# Reading a nanobody interface on a bacterial S4 domain protein

A methionine sits on a helix of the target, a bacterial RNA-binding S4 domain-containing protein, and the starting nanobody gathers side chains around it. No binding measurements enter this account; every structure and effect is predicted.

Target sequence: MVETSGPAIRLDKWLWHARFVKTRGLGADYAERGRVRLNGQPALKAHQNIRIGDVLTLGFGPKPRVVRVLGLGERRGPAPEAQMLYEDITPAG

Starting nanobody: QVQLQESGGGLVQPGGSLRLSCAASGTIFRILVMGWYRQAPGKERELVASITYSGRTLYAESVEGRFTISRDNVKNTLYLQMNSLKPEDTAMYYCRDMTYNSWGQGTQVTVSS

This is the structural model for those sequences.
């Protein structure tokens, strides 16, 4: 395994911190069902590491959301705190 | 390892102003999402204001219009300008690197007549 510099967080944990899912288990389930892309590729491992600057495509509703990871998060905080963990870069409709 | 050191707290009368500073070292400051949190006795720590690397800001409703967060990427310093201070703003204020989850030691703000 090639060592990756810099801190990382598991995808399922980050989705929970950022309030895209209500539980880590749901985050893992969505990834296994192909609803998450990491930097344009399907995230086939729910516990895959993500890092600052990664781009996630989230197919959790009728329209996909595209977000850039800005923070790893320390906890699942209130919604205002959670929204600072990412930049929503979803193309305007 | 990000190291954060707050300063600028103190005792101030209601209606007064204070400016908090947070000096950052040991990291690339310009890429960080930075925030100010506060914790009053017996309460949970709450987000007061935050600013992304691109300058997007967010304020708690209780402070919007009175507090201004800003950053100086040359001096690696985060600021919180606090105007029209109220007794309920009394708390320990913490600087936080929200990108990599580092915290400062805190600076006390006391608003009392």
């Amino acid at each position: 395994m090639v060592e990756t510099s810099g801190p990382a967080i598991r995808l399922d944990k980050w989705l929970w911190h950022a309030r895209f899912v209500k539980t880590r288990g749901l985050g893992a389930d969505y990834a296994e069902r192909g609803r998450v892309r990491l930097n344009g590729q399907p995230a086939l491992k729910a516990h895959q590491n993500i890092r600052i600057g990664d781009v996630l495509t989230l197919g959790f509703g009728p329209k996909p959301r595209v977000v850039r990871v800005l923070g790893l998060g320390e906890r699942r905080g209130p919604a205002p705190e959670a929204q600072m963990l990412y930049e929503d870069i979803t193309p305007a409709g | 390892q990000v190291q954060l050191q707050e300063s600028g707290g103190g005792l101030v009368q209601p209606g007064g102003s204070l400016r908090l500073s947070c000096a950052a070292s040991g990291t690339i400051f310009r890429i960080l999402v930075m925030g100010w949190y506060r914790q009053a006795p017996g309460k949970e720590r709450e987000l007061v204001a935050s600013i992304t690397y691109s300058g997007r800001t967010l304020y708690a409703e209780s402070v919007e219009g009175r507090f201004t967060i800003s950053r100086d990427n040359v001096k690696n310093t985060l600021y919180l300008q606090m105007n029209s201070l109220k007794p309920e703003d009394t708390a320990m204020y913490y600087c936080r690197d929200m990108t990599y989850n580092s915290w400062g030691q805190g600076t006390q703000v006391t608003v009392s007549s």

Residues are numbered sequentially along each chain, without an antibody numbering scheme. The methionine is target Met84. Nearby, the target offers the hydrophobic Leu70 and Ile52 and the acidic Glu74, Glu81 and Glu87. The binder meets them with its variable loops, CDR1, CDR2 and CDR3, and part of its framework. Each step makes a replacement in the running best and is compared with it.

## Step 1: p.Thr52Ile

What is the binding outcome of p.Thr52Ile in CDR2?

Prediction: A reduction. Isoleucine rests against target Leu70 as threonine does, but binder Arg56 loses its salt bridge to target Glu87. A larger side chain with no hydroxyl may unsettle the loop while adding little useful packing. The starting design remains the running best.

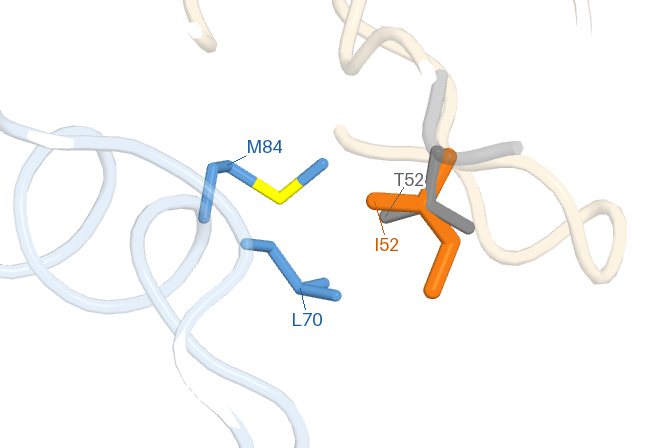
Binder p.Thr52Ile beside target Leu70 and Met84, with the old side chain in gray, the new one in orange and target residues in blue. The close-ups each come from a single predicted structure, whose polar contacts are dashed; the text follows the consensus of the predictions, so the two can differ.

## Step 2: p.Leu58Pro

Say what p.Leu58Pro in CDR2 does to the interaction with the target.

Prediction: It tightens the interaction. Leucine lies against target Pro80 and Met84, while proline keeps only Met84. The contacts alone do not explain the gain, though proline's ring may help by restricting the backbone. Pro58 is carried forward.

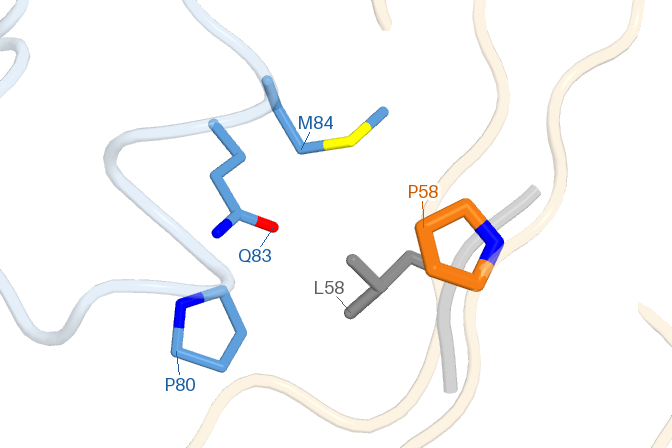
Binder p.Leu58Pro with target Pro80, Gln83 and Met84.

## Step 3: p.Thr52Ile

A quick check on p.Thr52Ile, now alongside Pro58: gain, loss or wash?

Prediction: Loss. Threonine sits against target Leu70, whereas isoleucine only grazes Leu70 and Met84. A more hydrophobic residue does not necessarily fit a hydrophobic surface better. Thr52 stays.

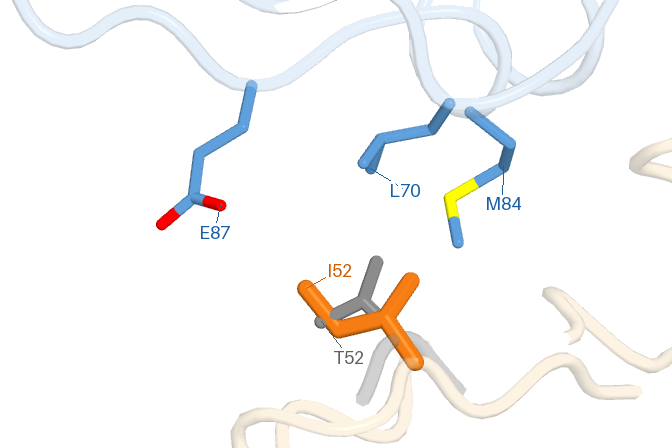
Binder p.Thr52Ile with target Leu70, Met84 and Glu87.

## Step 4: p.Arg56Lys

Would the CDR2 variant p.Arg56Lys be a stronger or a weaker candidate for binding the target?

Prediction: Much weaker, it seems. Arginine forms a salt bridge with target Glu87 and a hydrogen bond to the backbone of target Tyr86. Lysine keeps the charge but holds no lasting contact. The reach and broad hydrogen-bonding tip of arginine probably matter here, so it stays.

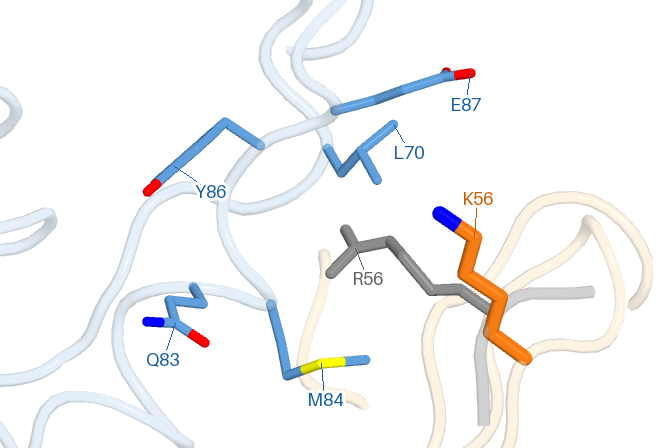
Binder p.Arg56Lys with target residues including Met84, Tyr86 and Glu87.

## Step 5: p.Asn101Tyr

Would p.Asn101Tyr in CDR3 set this binder back?

Prediction: Yes, binding worsens greatly. Asparagine hydrogen-bonds to the backbone of target Gly73 and nestles against Gly73 and Glu74. The tyrosine variant cannot be placed reliably, so its contacts are unknown. An aromatic ring may be too large for such a close approach to the target's loop. Asn101 stays.

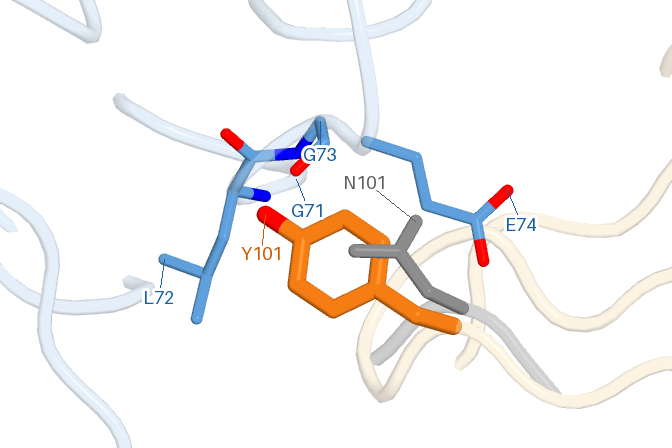
Binder p.Asn101Tyr, laid onto the earlier design's pose, with target Gly71, Leu72, Gly73 and Glu74.

## Step 6: p.Arg96His

What is the binding outcome of p.Arg96His in CDR3?

Prediction: A large reduction. Arginine forms salt bridges with target Glu74 and Glu81. Histidine, shorter and mostly uncharged at neutral pH, merely brushes Glu74. Binder Tyr37 gains a hydrogen bond to Glu81 and binder Trp103 settles against Glu74, but these apparently cannot replace a positive charge between the acids. Arg96 stays.

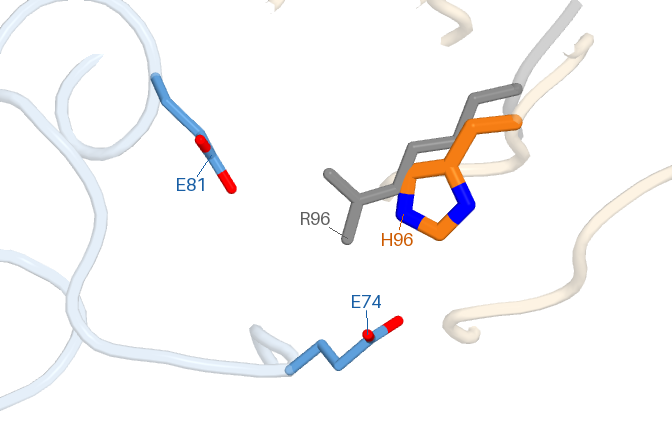
Binder p.Arg96His with target Glu74 and Glu81.

## Step 7: p.Pro58Met

Say what p.Pro58Met in CDR2 does to the interaction.

Prediction: Nothing notable; the interaction holds. Methionine keeps proline's contact with target Met84 and also reaches target Pro80. Binder Tyr37 and Arg56 gain hydrogen bonds to target Glu81 and the Gln83 backbone, respectively, while binder Asn101 loses its packing against target Gly73.

Since flexible methionine matches proline, rigidity cannot be the whole explanation for step 2. Leucine's branched shape may simply fit less well. Pro58 stays.

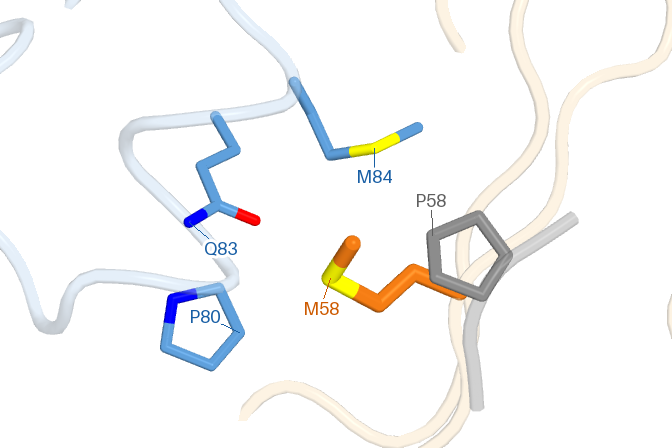
Binder p.Pro58Met with target Pro80, Gln83 and Met84.

## Step 8: p.Tyr53Asn

A quick check on p.Tyr53Asn in CDR2: gain, loss or wash?

Prediction: Gain. Tyrosine leans on target Leu70, which the smaller asparagine hardly reaches. No new contact accounts for the improvement. Asparagine often suits tight turns and may be easier for this loop to accommodate, but that is conjecture. Asn53 joins Pro58 in the running best.

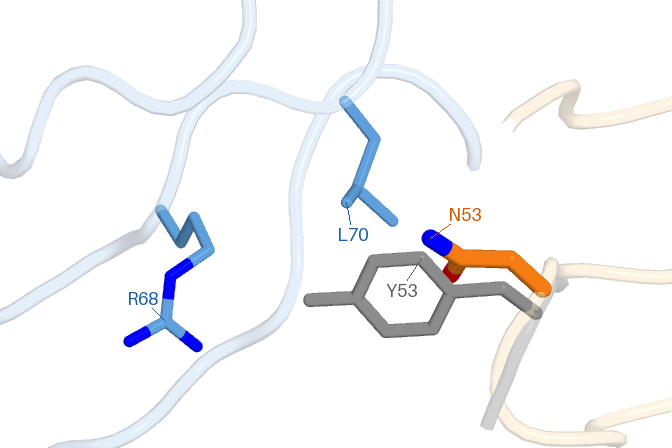
Binder p.Tyr53Asn with target Arg68 and Leu70.

## Step 9: p.Phe29Tyr

Would the CDR1 variant p.Phe29Tyr be a stronger or a weaker candidate?

Prediction: Stronger, it seems. Phenylalanine has no consistent contact with the target, while tyrosine lies against target Gly6 and Pro7. Binder Leu32 also comes to rest on target Ile52 and Leu70, although binder Thr52 loses a contact with target Met84.

Aromatic rings stack well on proline, and the added hydroxyl may favor a position at the partly exposed rim, drawing CDR1 into the interface. Tyr29 is carried forward.

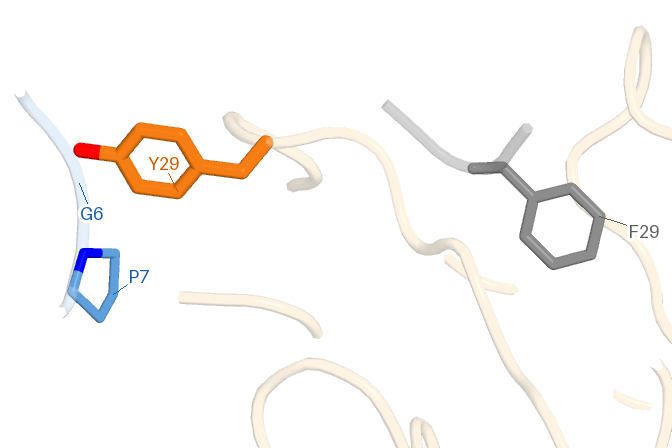
Binder p.Phe29Tyr with target Gly6 and Pro7, the old binder laid onto the new pose.

## Step 10: p.Thr99Ala

Would p.Thr99Ala in CDR3 set this binder back?

Prediction: Yes, binding worsens. Threonine touches target Ile52, hydrogen-bonds to the backbone of target Leu70, and pairs its own backbone with that of target Leu72. Alanine preserves only the backbone pairing. The lost packing and hydroxyl probably explain the cost, which a new contact between binder Tyr37 and target Glu81 does not offset. Thr99 stays.

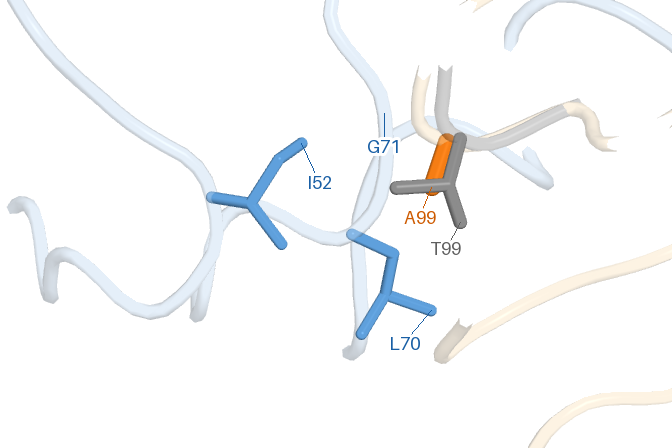
Binder p.Thr99Ala with target Ile52, Leu70 and Gly71.

## Step 11: p.Arg96Tyr

What is the binding outcome of p.Arg96Tyr in CDR3?

Prediction: A large reduction. Tyrosine lies against target Glu74 but cannot reproduce arginine's salt bridges to Glu74 and Glu81. The effects spread: binder Tyr29 leaves target Gly6 and Pro7, and binder Thr99 loses its backbone bond to target Leu72. Together with the histidine result, this suggests that the acidic pair needs a long, positively charged partner. Arg96 stays.

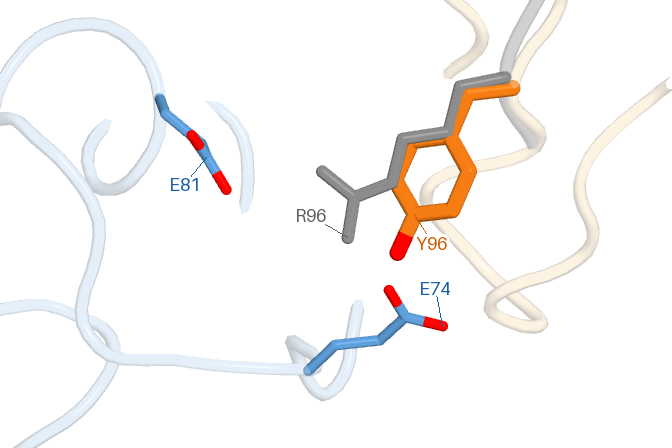
Binder p.Arg96Tyr with target Glu74 and Glu81.

## Step 12: p.Thr52Arg

Say what p.Thr52Arg in CDR2 does to the interaction.

Prediction: It loosens the interaction. Arginine keeps threonine's contact with target Leu70, extends to Met84 and Glu87, and hydrogen-bonds to the target's Tyr86 backbone. Binder Tyr37 also gains contact with target Glu81. However, binder Ser54 loses its hydrogen bond to Glu87, and binder Arg56 loses its salt bridge there.

The newcomer seems to displace better-placed neighbors. As with isoleucine, extra bulk appears to suit this position poorly, and Thr52 stays.

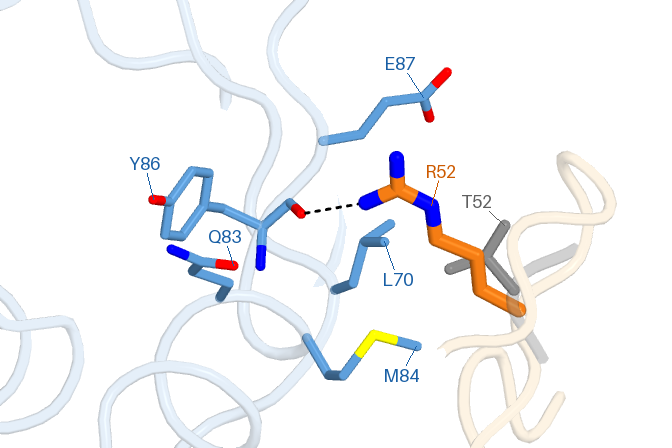
Binder p.Thr52Arg with target residues including Leu70, Met84, Tyr86 and Glu87.

## Step 13: p.Ile51Val

A quick check on p.Ile51Val in CDR2: gain, loss or wash?

Prediction: Wash. Isoleucine only skims target Met84, and valine makes no persistent contact. Both are branched and hydrophobic, so valine probably fills much the same role within the nanobody while little changes at the interface. Ile51 stays.

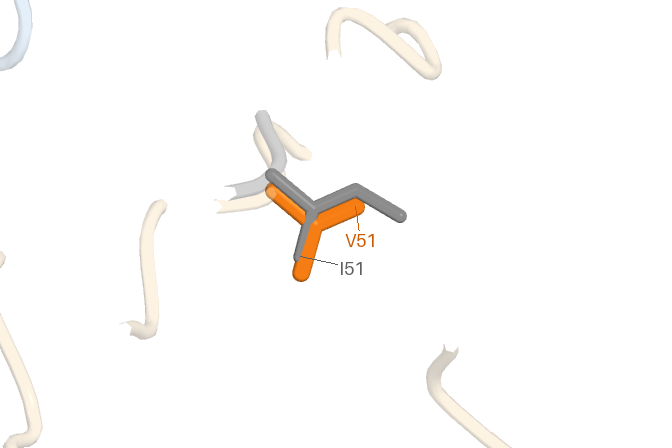
Binder p.Ile51Val, with no target residue close enough to be drawn.

## Step 14: p.Ser50Arg

Would the CDR2 variant p.Ser50Arg be a stronger or a weaker candidate?

Prediction: Much weaker, it seems. The small serine sits directly against target Met84. With arginine, no trustworthy arrangement of the complex emerges. A long, charged side chain probably finds too little room beside the methionine, however acidic the wider site is. Ser50 stays.

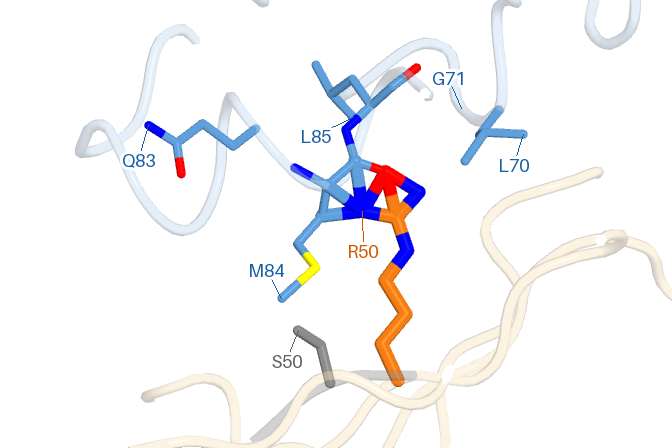
Binder p.Ser50Arg with target residues including Leu70, Met84 and Leu85.

## Step 15: p.Tyr100Asn

Would p.Tyr100Asn in CDR3 set this binder back?

Prediction: Yes, binding worsens. Tyrosine covers target Pro7 and Ile52, while asparagine keeps hold of neither. Binder Tyr29 also loses target Gly6 and Pro7, and the backbone bond between binder Thr99 and target Leu72 disappears, although binder Tyr37 gains contact with target Glu81.

The ring seems to support this whole edge of the interface. The same exchange that helps at position 53 hurts here, and Tyr100 stays.

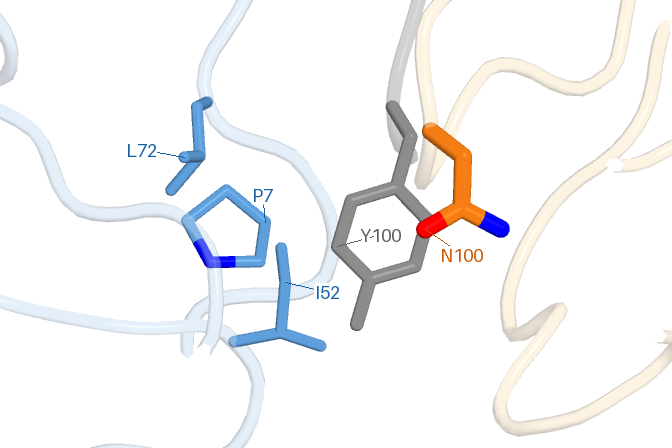
Binder p.Tyr100Asn with target Pro7, Ile52 and Leu72.

## Step 16: p.Thr99Val

What is the binding outcome of p.Thr99Val in CDR3?

Prediction: A large reduction. The variant's placement is too uncertain to show what becomes of threonine's contacts with target Ile52, Leu70 and Leu72. Valine has nearly the same shape, with a methyl in place of the hydroxyl. That methyl may press against the Leu70 backbone without bonding to it, whereas alanine would merely leave a gap, which could explain its smaller cost. Thr99 stays.

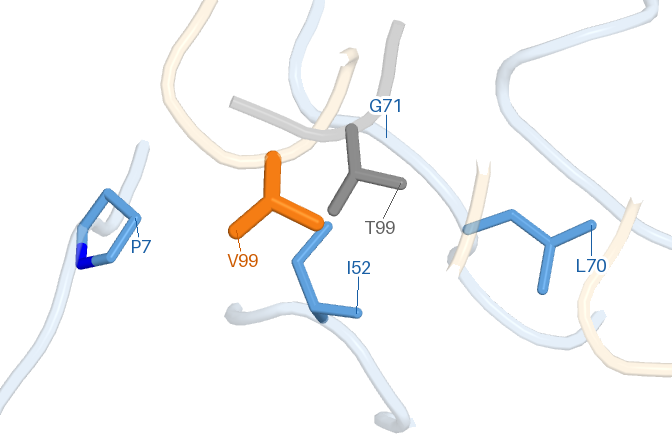
Binder p.Thr99Val with target Pro7, Ile52, Leu70 and Gly71.

## Step 17: p.Arg56Glu

Say what p.Arg56Glu in CDR2 does to the interaction.

Prediction: It loosens the interaction. Arginine's salt bridge to target Glu87 vanishes, and glutamate finds no stable partner. Binder Ser54 also loses Glu87 and binder Thr52 leaves target Leu70, while binder Tyr37 gains contact with target Glu81.

Like charges may repel, but the lysine result suggests that losing arginine itself is the shared problem. The contacts do not explain why lysine's drop is the larger. Arg56 stays.

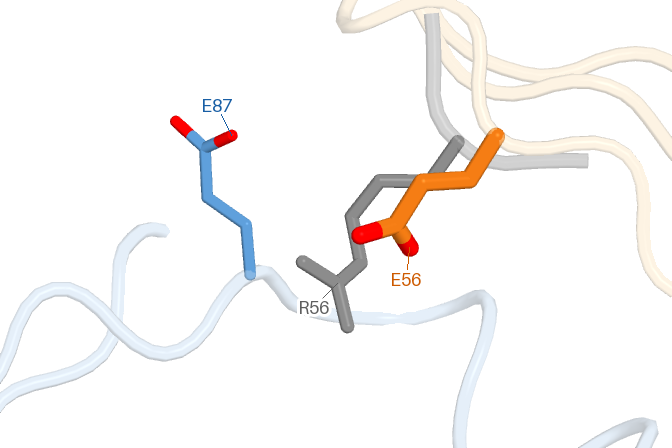
Binder p.Arg56Glu with target Glu87.

## The resulting design

The overall best carries p.Phe29Tyr/p.Tyr53Asn/p.Leu58Pro. It is predicted to bind far better than the starting nanobody, and its interface is modelled with confidence.

Final nanobody: QVQLQESGGGLVQPGGSLRLSCAASGTIYRILVMGWYRQAPGKERELVASITNSGRTPYAESVEGRFTISRDNVKNTLYLQMNSLKPEDTAMYYCRDMTYNSWGQGTQVTVSS

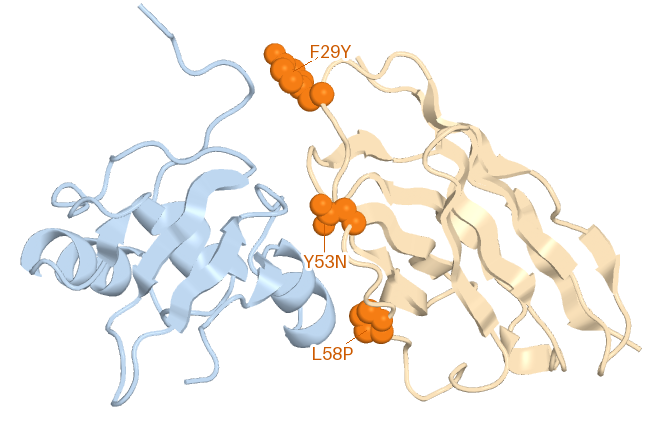
The final complex, with the target in pale blue, the binder in pale orange and the side chains that differ from the start as orange spheres.

## What this target wants from a binder

The predictions favor arginine facing the target's acids: binder Arg96 between Glu74 and Glu81, and binder Arg56 at Glu87, assisted by binder Ser54. Along the target's backbone from Leu70 to Gly73, they favor compact hydrogen-bonding side chains, binder Thr99 and Asn101. Around target Pro7 and Ile52 they favor aromatic cover from binder Tyr100, with binder Tyr29 extending it to Gly6.

Against target Leu70 and Met84, small residues fare best at binder positions 50 and 52. Binder Leu32, Val33 and Met98 supply hydrophobic packing there, though no step tests them. Position 58 does better with proline or methionine than with leucine, position 53 prefers asparagine to tyrosine, and position 51 tolerates valine.

The predictions argue against extra bulk at binder positions 50, 52 and 101, against removing the hydroxyl at 99 or the ring at 100, and against giving up either arginine, even for lysine at 56. They also caution against choosing a replacement for its added contacts alone, since those can come at the expense of better ones nearby.